Client: The target is ribosomal protein L38e, from leotiomyceta.
Target sequence: MPSQVTDIKEFIEICRRKDASSAHVKKTSPQQIKFKVRCNRYLYTLVLKDQDKAEKLKQSLPPSLTISDVPKKNQKGKRVAK
Starting nanobody, with residues in both chains numbered straight along the sequence: QVQLQESGGGLVQAGGSLRLSCTASGRTSSISRMGWFRQAPGKEREFVATVQTLVDLPDYADSVKGRFTISRDNAKNTVYLQMNSLKPEDTAVYYCAAILYGSSYNAREFQYWGQGTQVTVSS

A model of the two together, with the target as the first chain:
């Protein structure tokens, strides 16, 4: 099963592994930001509640790791207008 | 803004040890990485070691692995570079450097620099 990680240091260490190929960040709510790192056979997930800590984590990941923000639907302006 | 002040450089014999310190002041809570670079005469500045401040995880250049250790003292906003088994080719000006959170740019491009401290290793 995918491994859920609760410790930020452990997550960063996984991201530094040679088999870590990409990472994804998705804000699912104001108090839930999910980070996922893809390794050979496993997808490791860290869930944070603090946006400030999430921004710090993004900038603490290895520079060689490709990091994408999973787009939230960019519909705040669209939905407000509609 | 962040200001960096190095100390601890000097003259040491080959095989000896030296400990550099770098103290940060200003908006130190915004620092995401601190580290050390060095520049020998006639050469480009090269990476030596960094530590990320979120979890104190170090990273080293291959040329110094096993001989140098970077560490951080959170209470004093200070990083240290313990240099053991020094060689004449370690002779350089050592610069402390820092990157802040909120930068929109590559973590490898450091924004703040100290004035440098000379390390000279005699044979």
């Amino acid at each position: 099963m995918p491994s859920q990680v609760t410790d930020i240091k452990e997550f960063i260490e996984i991201c530094r592994r040679k088999d870590a190929s990409s990472a994804h960040v998705k804000k699912t709510s104001p108090q839930q930001i999910k980070f996922k790192v893809r390794c050979n056979r496993y997808l490791y997930t860290l869930v944070l509640k603090d946006q400030d800590k999430a921004e710090k984590l993004k900038q603490s990941l290895p520079p060689s790791l490709t990091i994408s923000d999973v787009p939230k639907k960019n519909q705040k302006g669209k939905r407000v207008a509609k | 803004q962040v200001q960096l002040q190095e100390s601890g450089g000097g003259l040491v014999q080959a095989g000896g040890s030296l400990r550099l310190s770098c103290t940060a002041s200003g908006r130190t809570s915004s620092i995401s990485r601190m580290g050390w670079f060095r520049q020998a005469p006639g050469k480009e500045r090269e990476f030596v070691a960094t530590v990320q401040t979120l979890v104190d995880l170090p990273d080293y250049a291959d040329s110094v692995k096993g001989r140098f250790t970077i560490s951080r003292d959170n209470a004093k906003n200070t990083v240290y570079l313990q240099m053991n088994s020094l060689k004449p080719e370690d002779t350089a000006v050592y610069y402390c450097a820092a990157i802040l959170y909120g930068s929109s740019y590559n973590a490898r491009e450091f924004q703040y620099w100290g004035q440098g401290t000379q390390v000279t290793v005699s044979s």
The structures and binding effects discussed here all come from computation; none has been measured.

Client: Start with three CDR2 mutations made together: Val55→Trp, Pro58→Glu and Asp59→Trp. Is the binder predicted to bind the target better with them?

Consultant: No, worse, so the starting design remains the running best. The model settles on no trustworthy placement for these residues, before or after. The trio brings in two bulky aromatic rings and swaps a proline for a negative charge, but without reliable contacts the reason stays open, and no single mutation can be blamed.

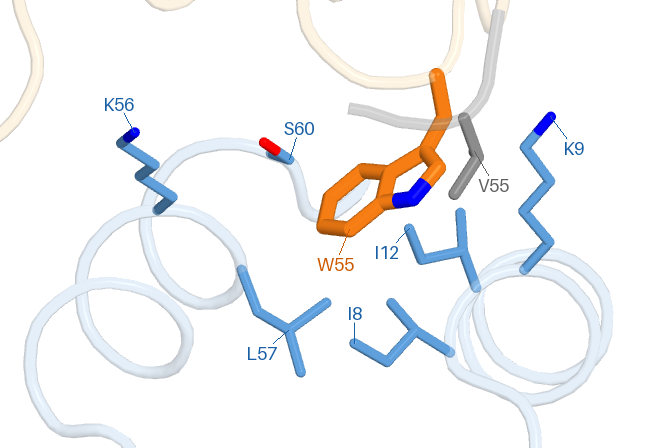
Close-up of Val55→Trp, with the old side chain gray, the new one orange and target residues Ile8, Lys9, Ile12, Lys56, Leu57 and Ser60 blue. The close-ups each come from a single predicted structure, whose polar contacts are dashed; only those that persist from model to model count as bonds in the text.

Client: Next, Ser29→Tyr in CDR1 with Tyr101→Asn and Ser103→Gly in CDR3. Assuming that variant were built, would it beat the running best at binding the target?

Consultant: Probably not; it is expected to fall short, and the starting design stays. The placement is again uncertain on both sides of the comparison. One mutation adds an aromatic ring in CDR1 while another removes one from CDR3. Losing the ring at 101 may matter, but the three changes are not separated.

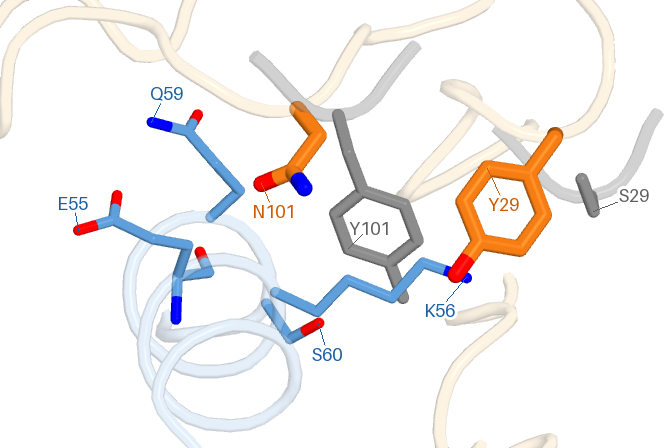
Close-up of Tyr101→Asn and Ser29→Tyr, with target residues Glu55, Lys56, Gln59 and Ser60.

Client: Tell me plainly whether Leu100→Phe, Tyr101→Phe and Gly102→Lys, all in CDR3, are predicted to help or harm the binder's binding.

Consultant: They harm it, by prediction, and the starting design is kept. Position 101 keeps its ring but loses the hydroxyl, while position 102 goes from no side chain to a long, positively charged one. The models don't place these residues reliably, so the contacts can't say which change costs most.

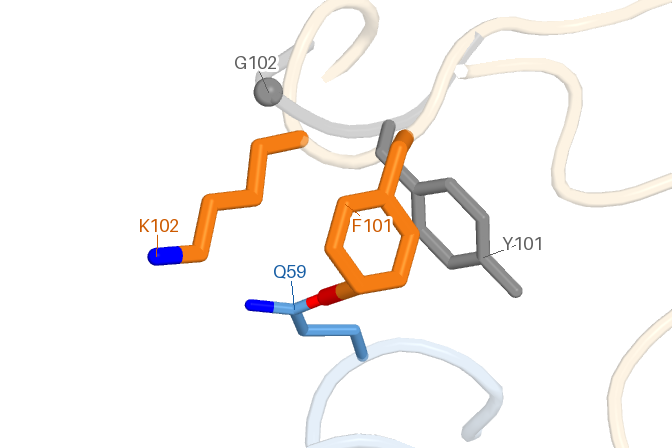
Close-up of Tyr101→Phe and Gly102→Lys near target residue Gln59, with the old binder laid onto the new pose.

Client: Now a single mutation in CDR2, Leu57→Pro. Would one anticipate this variant to bind the target less well than the running best?

Consultant: Yes, weaker binding is predicted, and Leu57 stays. Here the effect belongs to one residue. Proline stiffens the backbone and has a smaller side chain than leucine, which may disturb the loop. That is an inference from chemistry alone, since neither pose is dependable enough to show contacts.

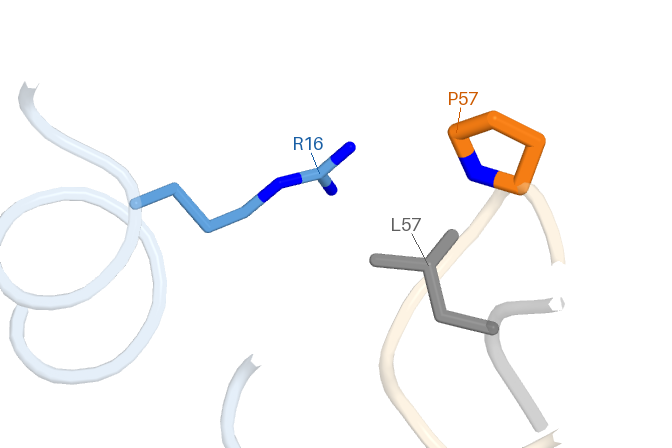
Close-up of Leu57→Pro near target residue Arg16, with the old binder laid onto the new pose.

Client: Another single mutation, Gly102→Ser in CDR3. Would this variant be preferred over the running best for engaging the target?

Consultant: Yes, it is predicted to bind better, and it becomes the running best. Residue 102 now has a readable contact: its backbone hydrogen-bonds to the target's Gln59. Because the backbone makes that bond, the serine side chain isn't its direct source. Serine may simply make the loop less flexible than glycine does.

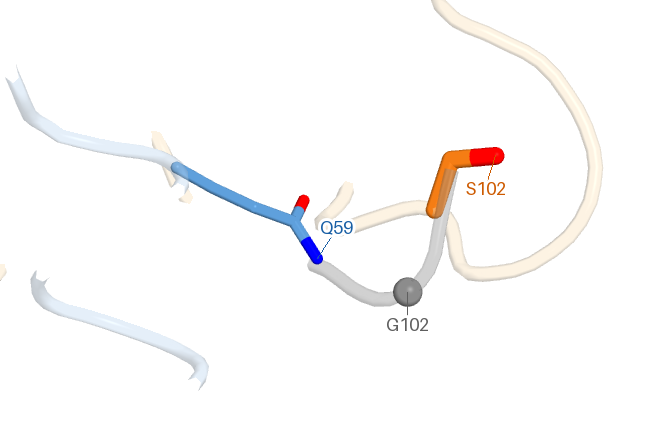
Close-up of Gly102→Ser, with target residue Gln59.

Client: With Ser102 in place, take Tyr101→Arg alone. Is the binder predicted to bind the target better with it?

Consultant: No, far worse; the Ser102 design stands. In that design, Tyr101 in CDR3 lies against the target's Lys56 and Gln59. With arginine, the placement is no longer reliable. A likely reason is the loss of the flat aromatic ring that covered those two residues.

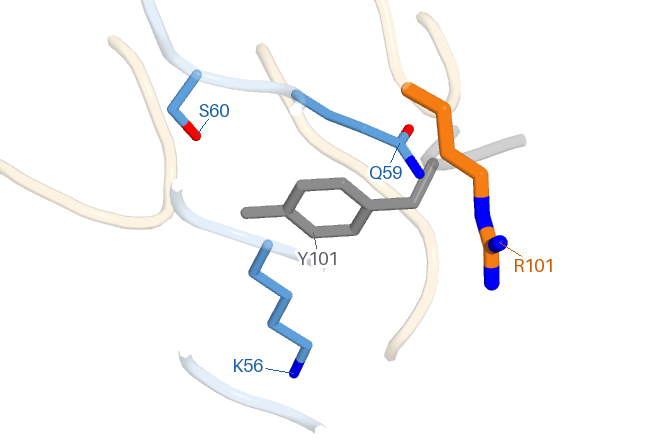
Close-up of Tyr101→Arg, with target residues Lys56, Gln59 and Ser60 and the variant laid onto the earlier design's pose.

Client: Consider Leu57→Ile in CDR2 with Tyr101→Arg and Ser102→Gly in CDR3. Assuming that variant were built, would it beat the running best at binding the target?

Consultant: Probably not; it is predicted to fall far short, and the running best is unchanged. Leu57 had been nestled among the target's Lys9, Ile12, Glu13 and Arg16, and Ser102 had its backbone bond to Gln59. None of the replacements is placed with confidence. Tyr101→Arg is predicted to be damaging on its own, so this result says little about isoleucine at 57.

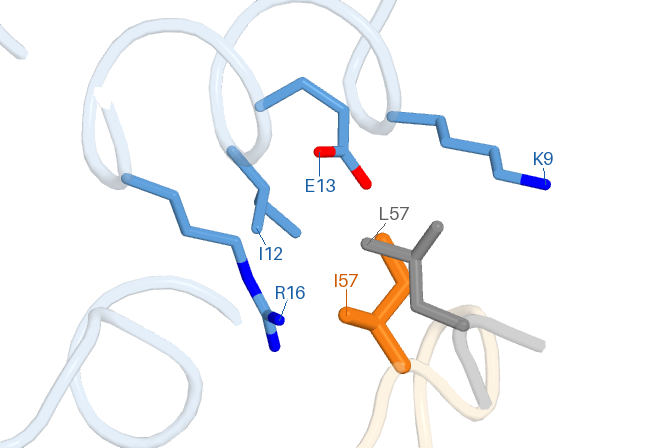
Close-up of Leu57→Ile, with target residues Lys9, Ile12, Glu13 and Arg16.

Client: Tell me plainly whether Asp56→Phe in CDR2, with Tyr101→Arg and Ser102→Gly in CDR3, is predicted to help or harm the binder's binding.

Consultant: It harms binding badly, according to the prediction, so all three original residues remain. Asp56 had no lasting contact with the target, whereas Tyr101 covered Lys56 and Gln59. The new pose is unreliable throughout. Losing Tyr101 is again the likeliest cause, and the phenylalanine can't be judged in this company.

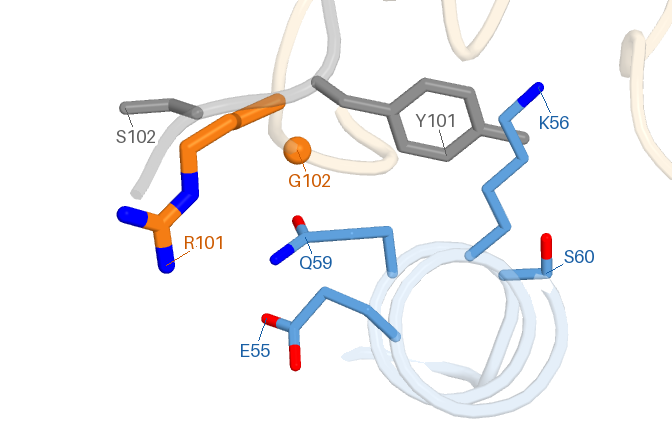
Close-up of Tyr101→Arg and Ser102→Gly, with target residues Glu55, Lys56, Gln59 and Ser60.

Client: Same CDR3 pair, Tyr101→Arg and Ser102→Gly, now with Gln52→Leu in CDR2. Would one anticipate this variant to bind the target less well than the running best?

Consultant: Yes, the prediction is for weaker binding, and the Ser102 design is retained. The Gln52 side chain had hydrogen-bonded to the backbone of the target's Ser60, a bond leucine's nonpolar side chain can't make. But the loss of Tyr101 is mixed in, and the new contacts are unclear, so leucine's own effect stays hidden.

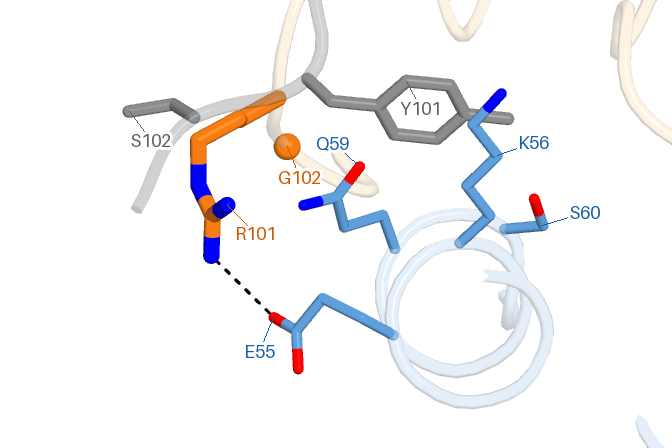
Close-up of Tyr101→Arg and Ser102→Gly beside target residues Glu55, Lys56, Gln59 and Ser60, in the variant that also carries Gln52→Leu.

Client: Now Gln52→Leu and Leu57→Val in CDR2, with Arg108→Ile in CDR3. Tyr101 and Ser102 are left alone. Would this variant be preferred over the running best for engaging the target?

Consultant: Yes, it is predicted to bind better, and all three mutations are carried forward. Leu52 gives up the bond to Ser60's backbone but rests against Ile12 and Ser60. Val57 keeps Lys9, Ile12 and Arg16 while losing Glu13, and Ile108 still touches Pro63, as Arg108 did. Val55 loses its contact with Ile12. More nonpolar surface near Ile12 and Pro63 may explain the gain, though the trio shares the credit.

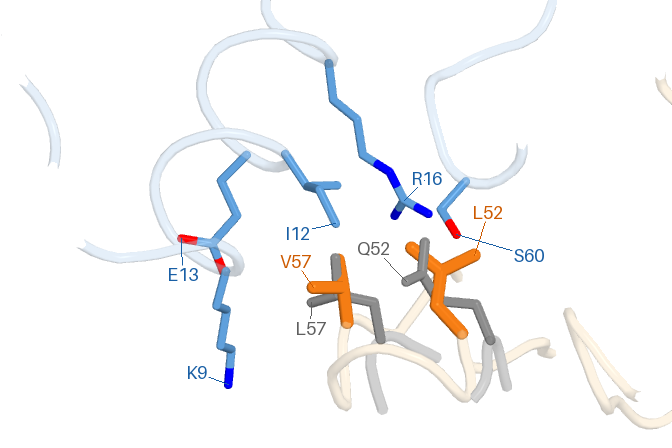
Close-up of Leu57→Val and Gln52→Leu, with target residues Lys9, Ile12, Glu13, Arg16 and Ser60.

Client: On that new design, try three CDR3 mutations: Tyr101→Arg, Ile108→Arg and Glu109→Val. Is the binder predicted to bind the target better with them?

Consultant: No, far worse, and the running best holds. Tyr101 had covered Lys56 and Gln59, Ile108 had sat against Pro63, and Glu109 had no steady contact. None of the three new residues is placed reliably. Replacing the tyrosine probably does much of the damage, but the other two aren't tested separately.

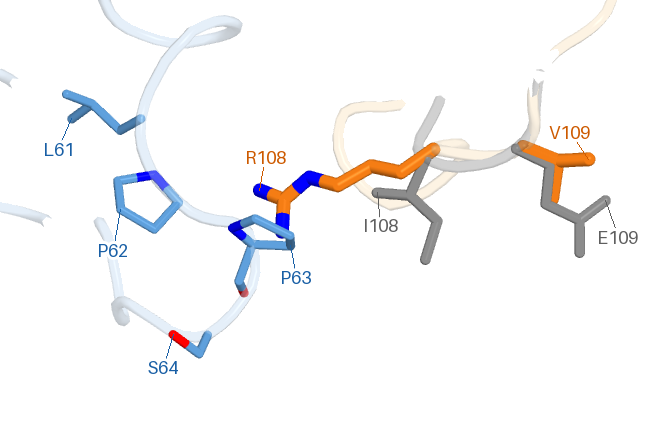
Close-up of Ile108→Arg and Glu109→Val, with target residues Leu61, Pro62, Pro63 and Ser64 and the variant laid onto the earlier design's pose.

Client: Then Tyr101→Arg by itself in this newer design. Assuming the variant were built, would it beat the running best at binding the target?

Consultant: Probably not; a large loss is predicted, and Tyr101 stays. This time the model shows more. Arg101 still touches Gln59 but leaves Lys56, and the whole pose shifts. Elsewhere the binder gains hydrogen bonds from Thr53 to Lys56 and from Tyr105 to Lys58, plus a salt bridge between Asp59 and Arg16. Those new polar contacts evidently don't compensate in the prediction, perhaps because the aromatic ring is gone.

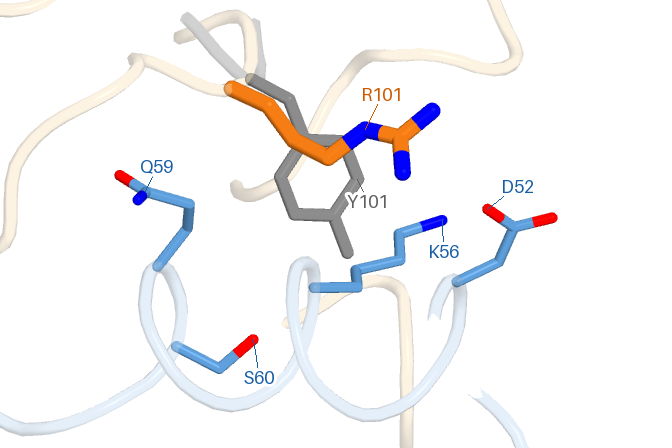
Close-up of Tyr101→Arg, with target residues Asp52, Lys56, Gln59 and Ser60.

Client: Tell me plainly whether Arg33→Ala in CDR1, Val57→Ile in CDR2 and Ile108→Val in CDR3 are together predicted to help or harm the binder's binding.

Consultant: They harm it, by prediction, and none is kept. Arg33's side chain had hydrogen-bonded to the backbone of Gln59; alanine is too short and nonpolar to do so. Val108 makes only slight contact with Pro63, while Ile57 keeps its neighbors Lys9, Ile12 and Arg16. The lost hydrogen bond is a plausible cause, but the mutations aren't separated.

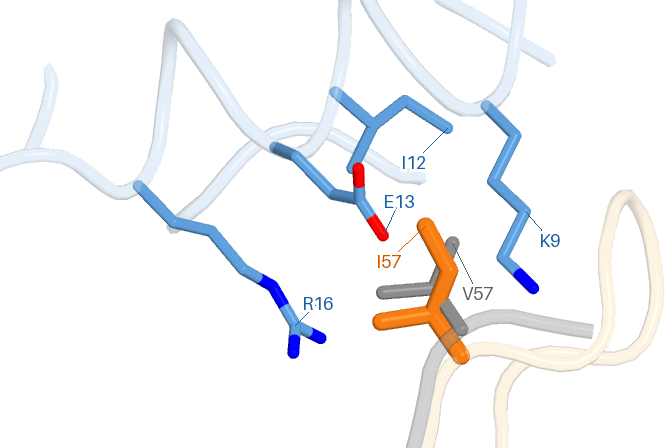
Close-up of Val57→Ile, with target residues Lys9, Ile12, Glu13 and Arg16.

Client: Reverse one earlier change in CDR3: Ser102→Gly, alone. Would one anticipate this variant to bind the target less well than the running best?

Consultant: No, comparable binding is predicted, and Ser102 is simply retained. The backbone hydrogen bond to Gln59 is there with either residue, which fits the even result: a bond made by the backbone needn't depend on the side chain. Serine's earlier predicted advantage doesn't reappear in this design.

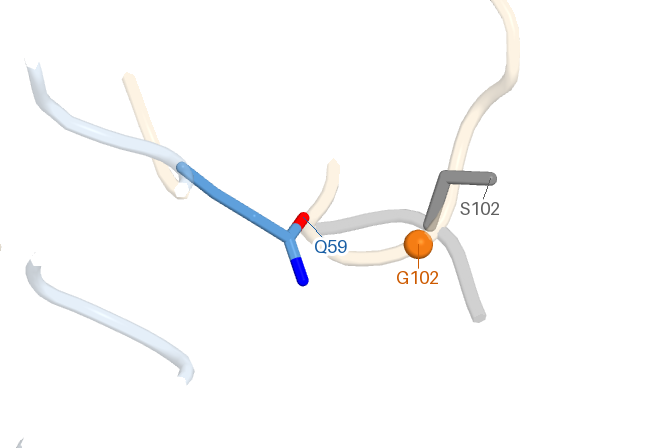
Close-up of Ser102→Gly, with target residue Gln59.

Client: Next, Leu52→Ile and Asp59→Tyr in CDR2, with Tyr101→Glu in CDR3. Would this variant be preferred over the running best for engaging the target?

Consultant: No, the running best is predicted to bind far better and is kept. There, Leu52 rests against Ile12 and Ser60, Asp59 lightly touches Arg16, and Tyr101 covers Lys56 and Gln59. The replacements have no dependable placement. Glutamate could in principle attract Lys56, yet the prediction is poor, so losing the tyrosine ring may again be the problem.

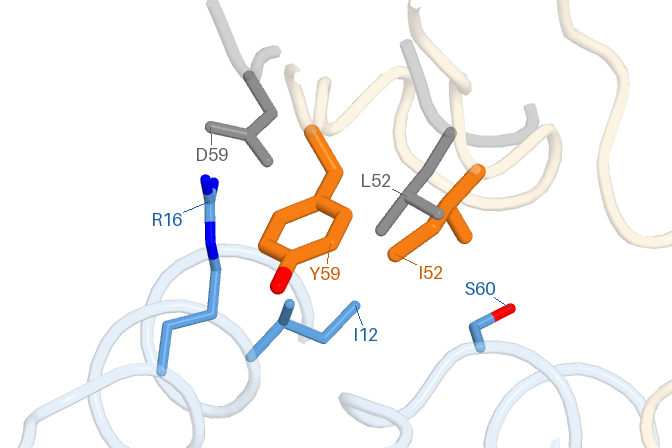
Close-up of Leu52→Ile and Asp59→Tyr, with target residues Ile12, Arg16 and Ser60.

Client: Now Asp56→Phe and Val57→Ile in CDR2, with Ser104→Thr in CDR3. Is the binder predicted to bind the target better with them?

Consultant: Yes, better, and all three are carried forward. Residue 56 hydrogen-bonds to Lys9 through its backbone both before and after. Ile57 keeps Lys9, Ile12 and Arg16 and adds Glu13, while residue 104 has no steady contact either way. Pro58 loses a backbone hydrogen bond to Arg16. Isoleucine's larger nonpolar side chain may help, but the trio isn't broken down.

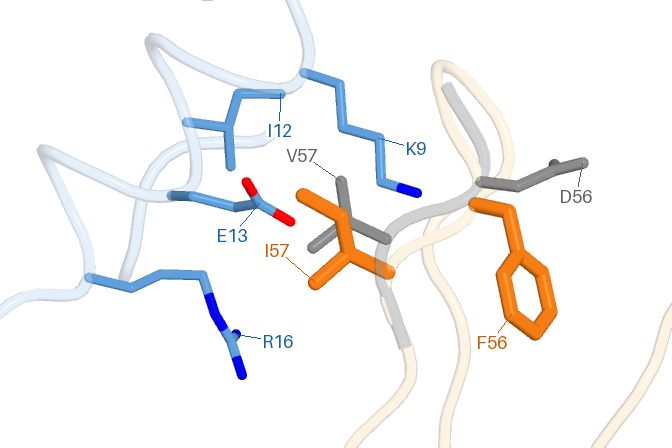
Close-up of Val57→Ile and Asp56→Phe, with target residues Lys9, Ile12, Glu13 and Arg16.

Client: From there, Phe56→Gln and Ile57→Tyr in CDR2, with Tyr101→Ile in CDR3. Assuming that variant were built, would it beat the running best at binding the target?

Consultant: Probably not; it is predicted to fall far short, so Phe56, Ile57 and Tyr101 remain. The contacts don't explain this. Gln56 keeps the backbone bond to Lys9, Tyr57 keeps all four neighbors and adds a hydrogen bond to Arg16, and Ile101 still meets Lys56 and Gln59. Leu54 even gains Ile8 and Lys53, and Thr104's backbone gains a bond to Gln59. The missing ring at 101 is one possible factor.

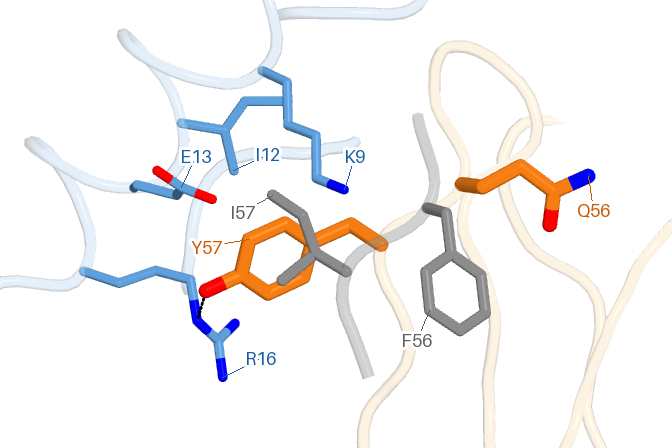
Close-up of Ile57→Tyr and Phe56→Gln, with target residues Lys9, Ile12, Glu13 and Arg16.

Client: Tell me plainly whether Ser32→Ala in CDR1, with Tyr101→Arg and Ser102→Gly in CDR3, is predicted to help or harm the binder's binding.

Consultant: It harms binding severely, in the prediction, and the running best is unchanged. Ala32 gains slight contact with Lys56 and Gln59, and Gly102 keeps the backbone bond to Gln59. Arg101 holds on to Gln59 but loses Lys56. The pose shifts, and Ser29's backbone picks up a bond to Lys56. Replacing Tyr101 is the likeliest cause, as that change alone is predicted to be harmful in earlier designs.

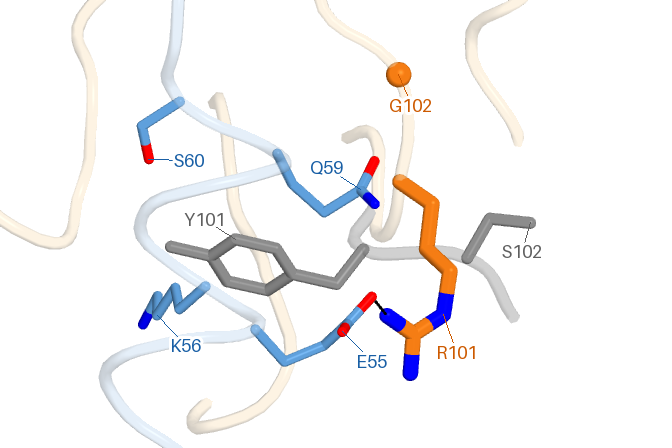
Close-up of Tyr101→Arg and Ser102→Gly, with target residues Glu55, Lys56, Gln59 and Ser60.

Client: Which design is best overall?

Consultant: The one carrying Phe56, Ile57 and Thr104 on top of Leu52, Ser102 and Ile108. It is predicted to bind far better than the starting design, though confidence in its modelled interface is only moderate.
Final nanobody sequence: QVQLQESGGGLVQAGGSLRLSCTASGRTSSISRMGWFRQAPGKEREFVATVLTLVFIPDYADSVKGRFTISRDNAKNTVYLQMNSLKPEDTAVYYCAAILYSSTYNAIEFQYWGQGTQVTVSS

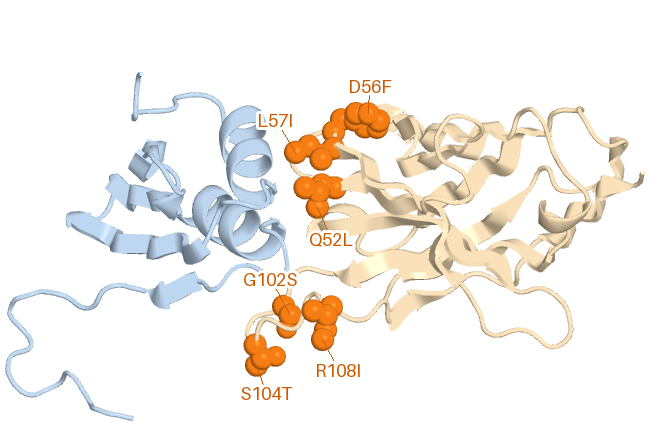
The whole final complex, with the target pale blue, the binder pale orange and the side chains that differ from the start shown as orange spheres.

Client: So what does this target want from a binder?

Consultant: The predictions favor a mostly nonpolar CDR2 and an aromatic anchor in CDR3. The clearest lesson is Tyr101 against Lys56 and Gln59: arginine there is strongly unfavorable even alone, and every other replacement tried came in a losing group.

Position 57 favors a branched, nonpolar side chain among Lys9, Ile12, Glu13 and Arg16. Leucine, valine and isoleucine all appear in running bests; proline is unfavorable alone, and tyrosine appears only in a losing group. Leu52 beside Ile12 and Ser60, and Ile108 against Pro63, look suitable, but they arrived together with another change.

Keep Arg33, whose side chain hydrogen-bonds to the backbone of Gln59 and Leu61, though its removal was never tested alone. At 102, a small residue suffices: serine and glycine both allow the backbone bond to Gln59, and serine's advantage is uncertain. Phe56 and Thr104 came in with a better group, but their own value is unproven. Above all, avoid trading the Tyr101 ring for charge, and don't assume that extra polar contacts will make up for it.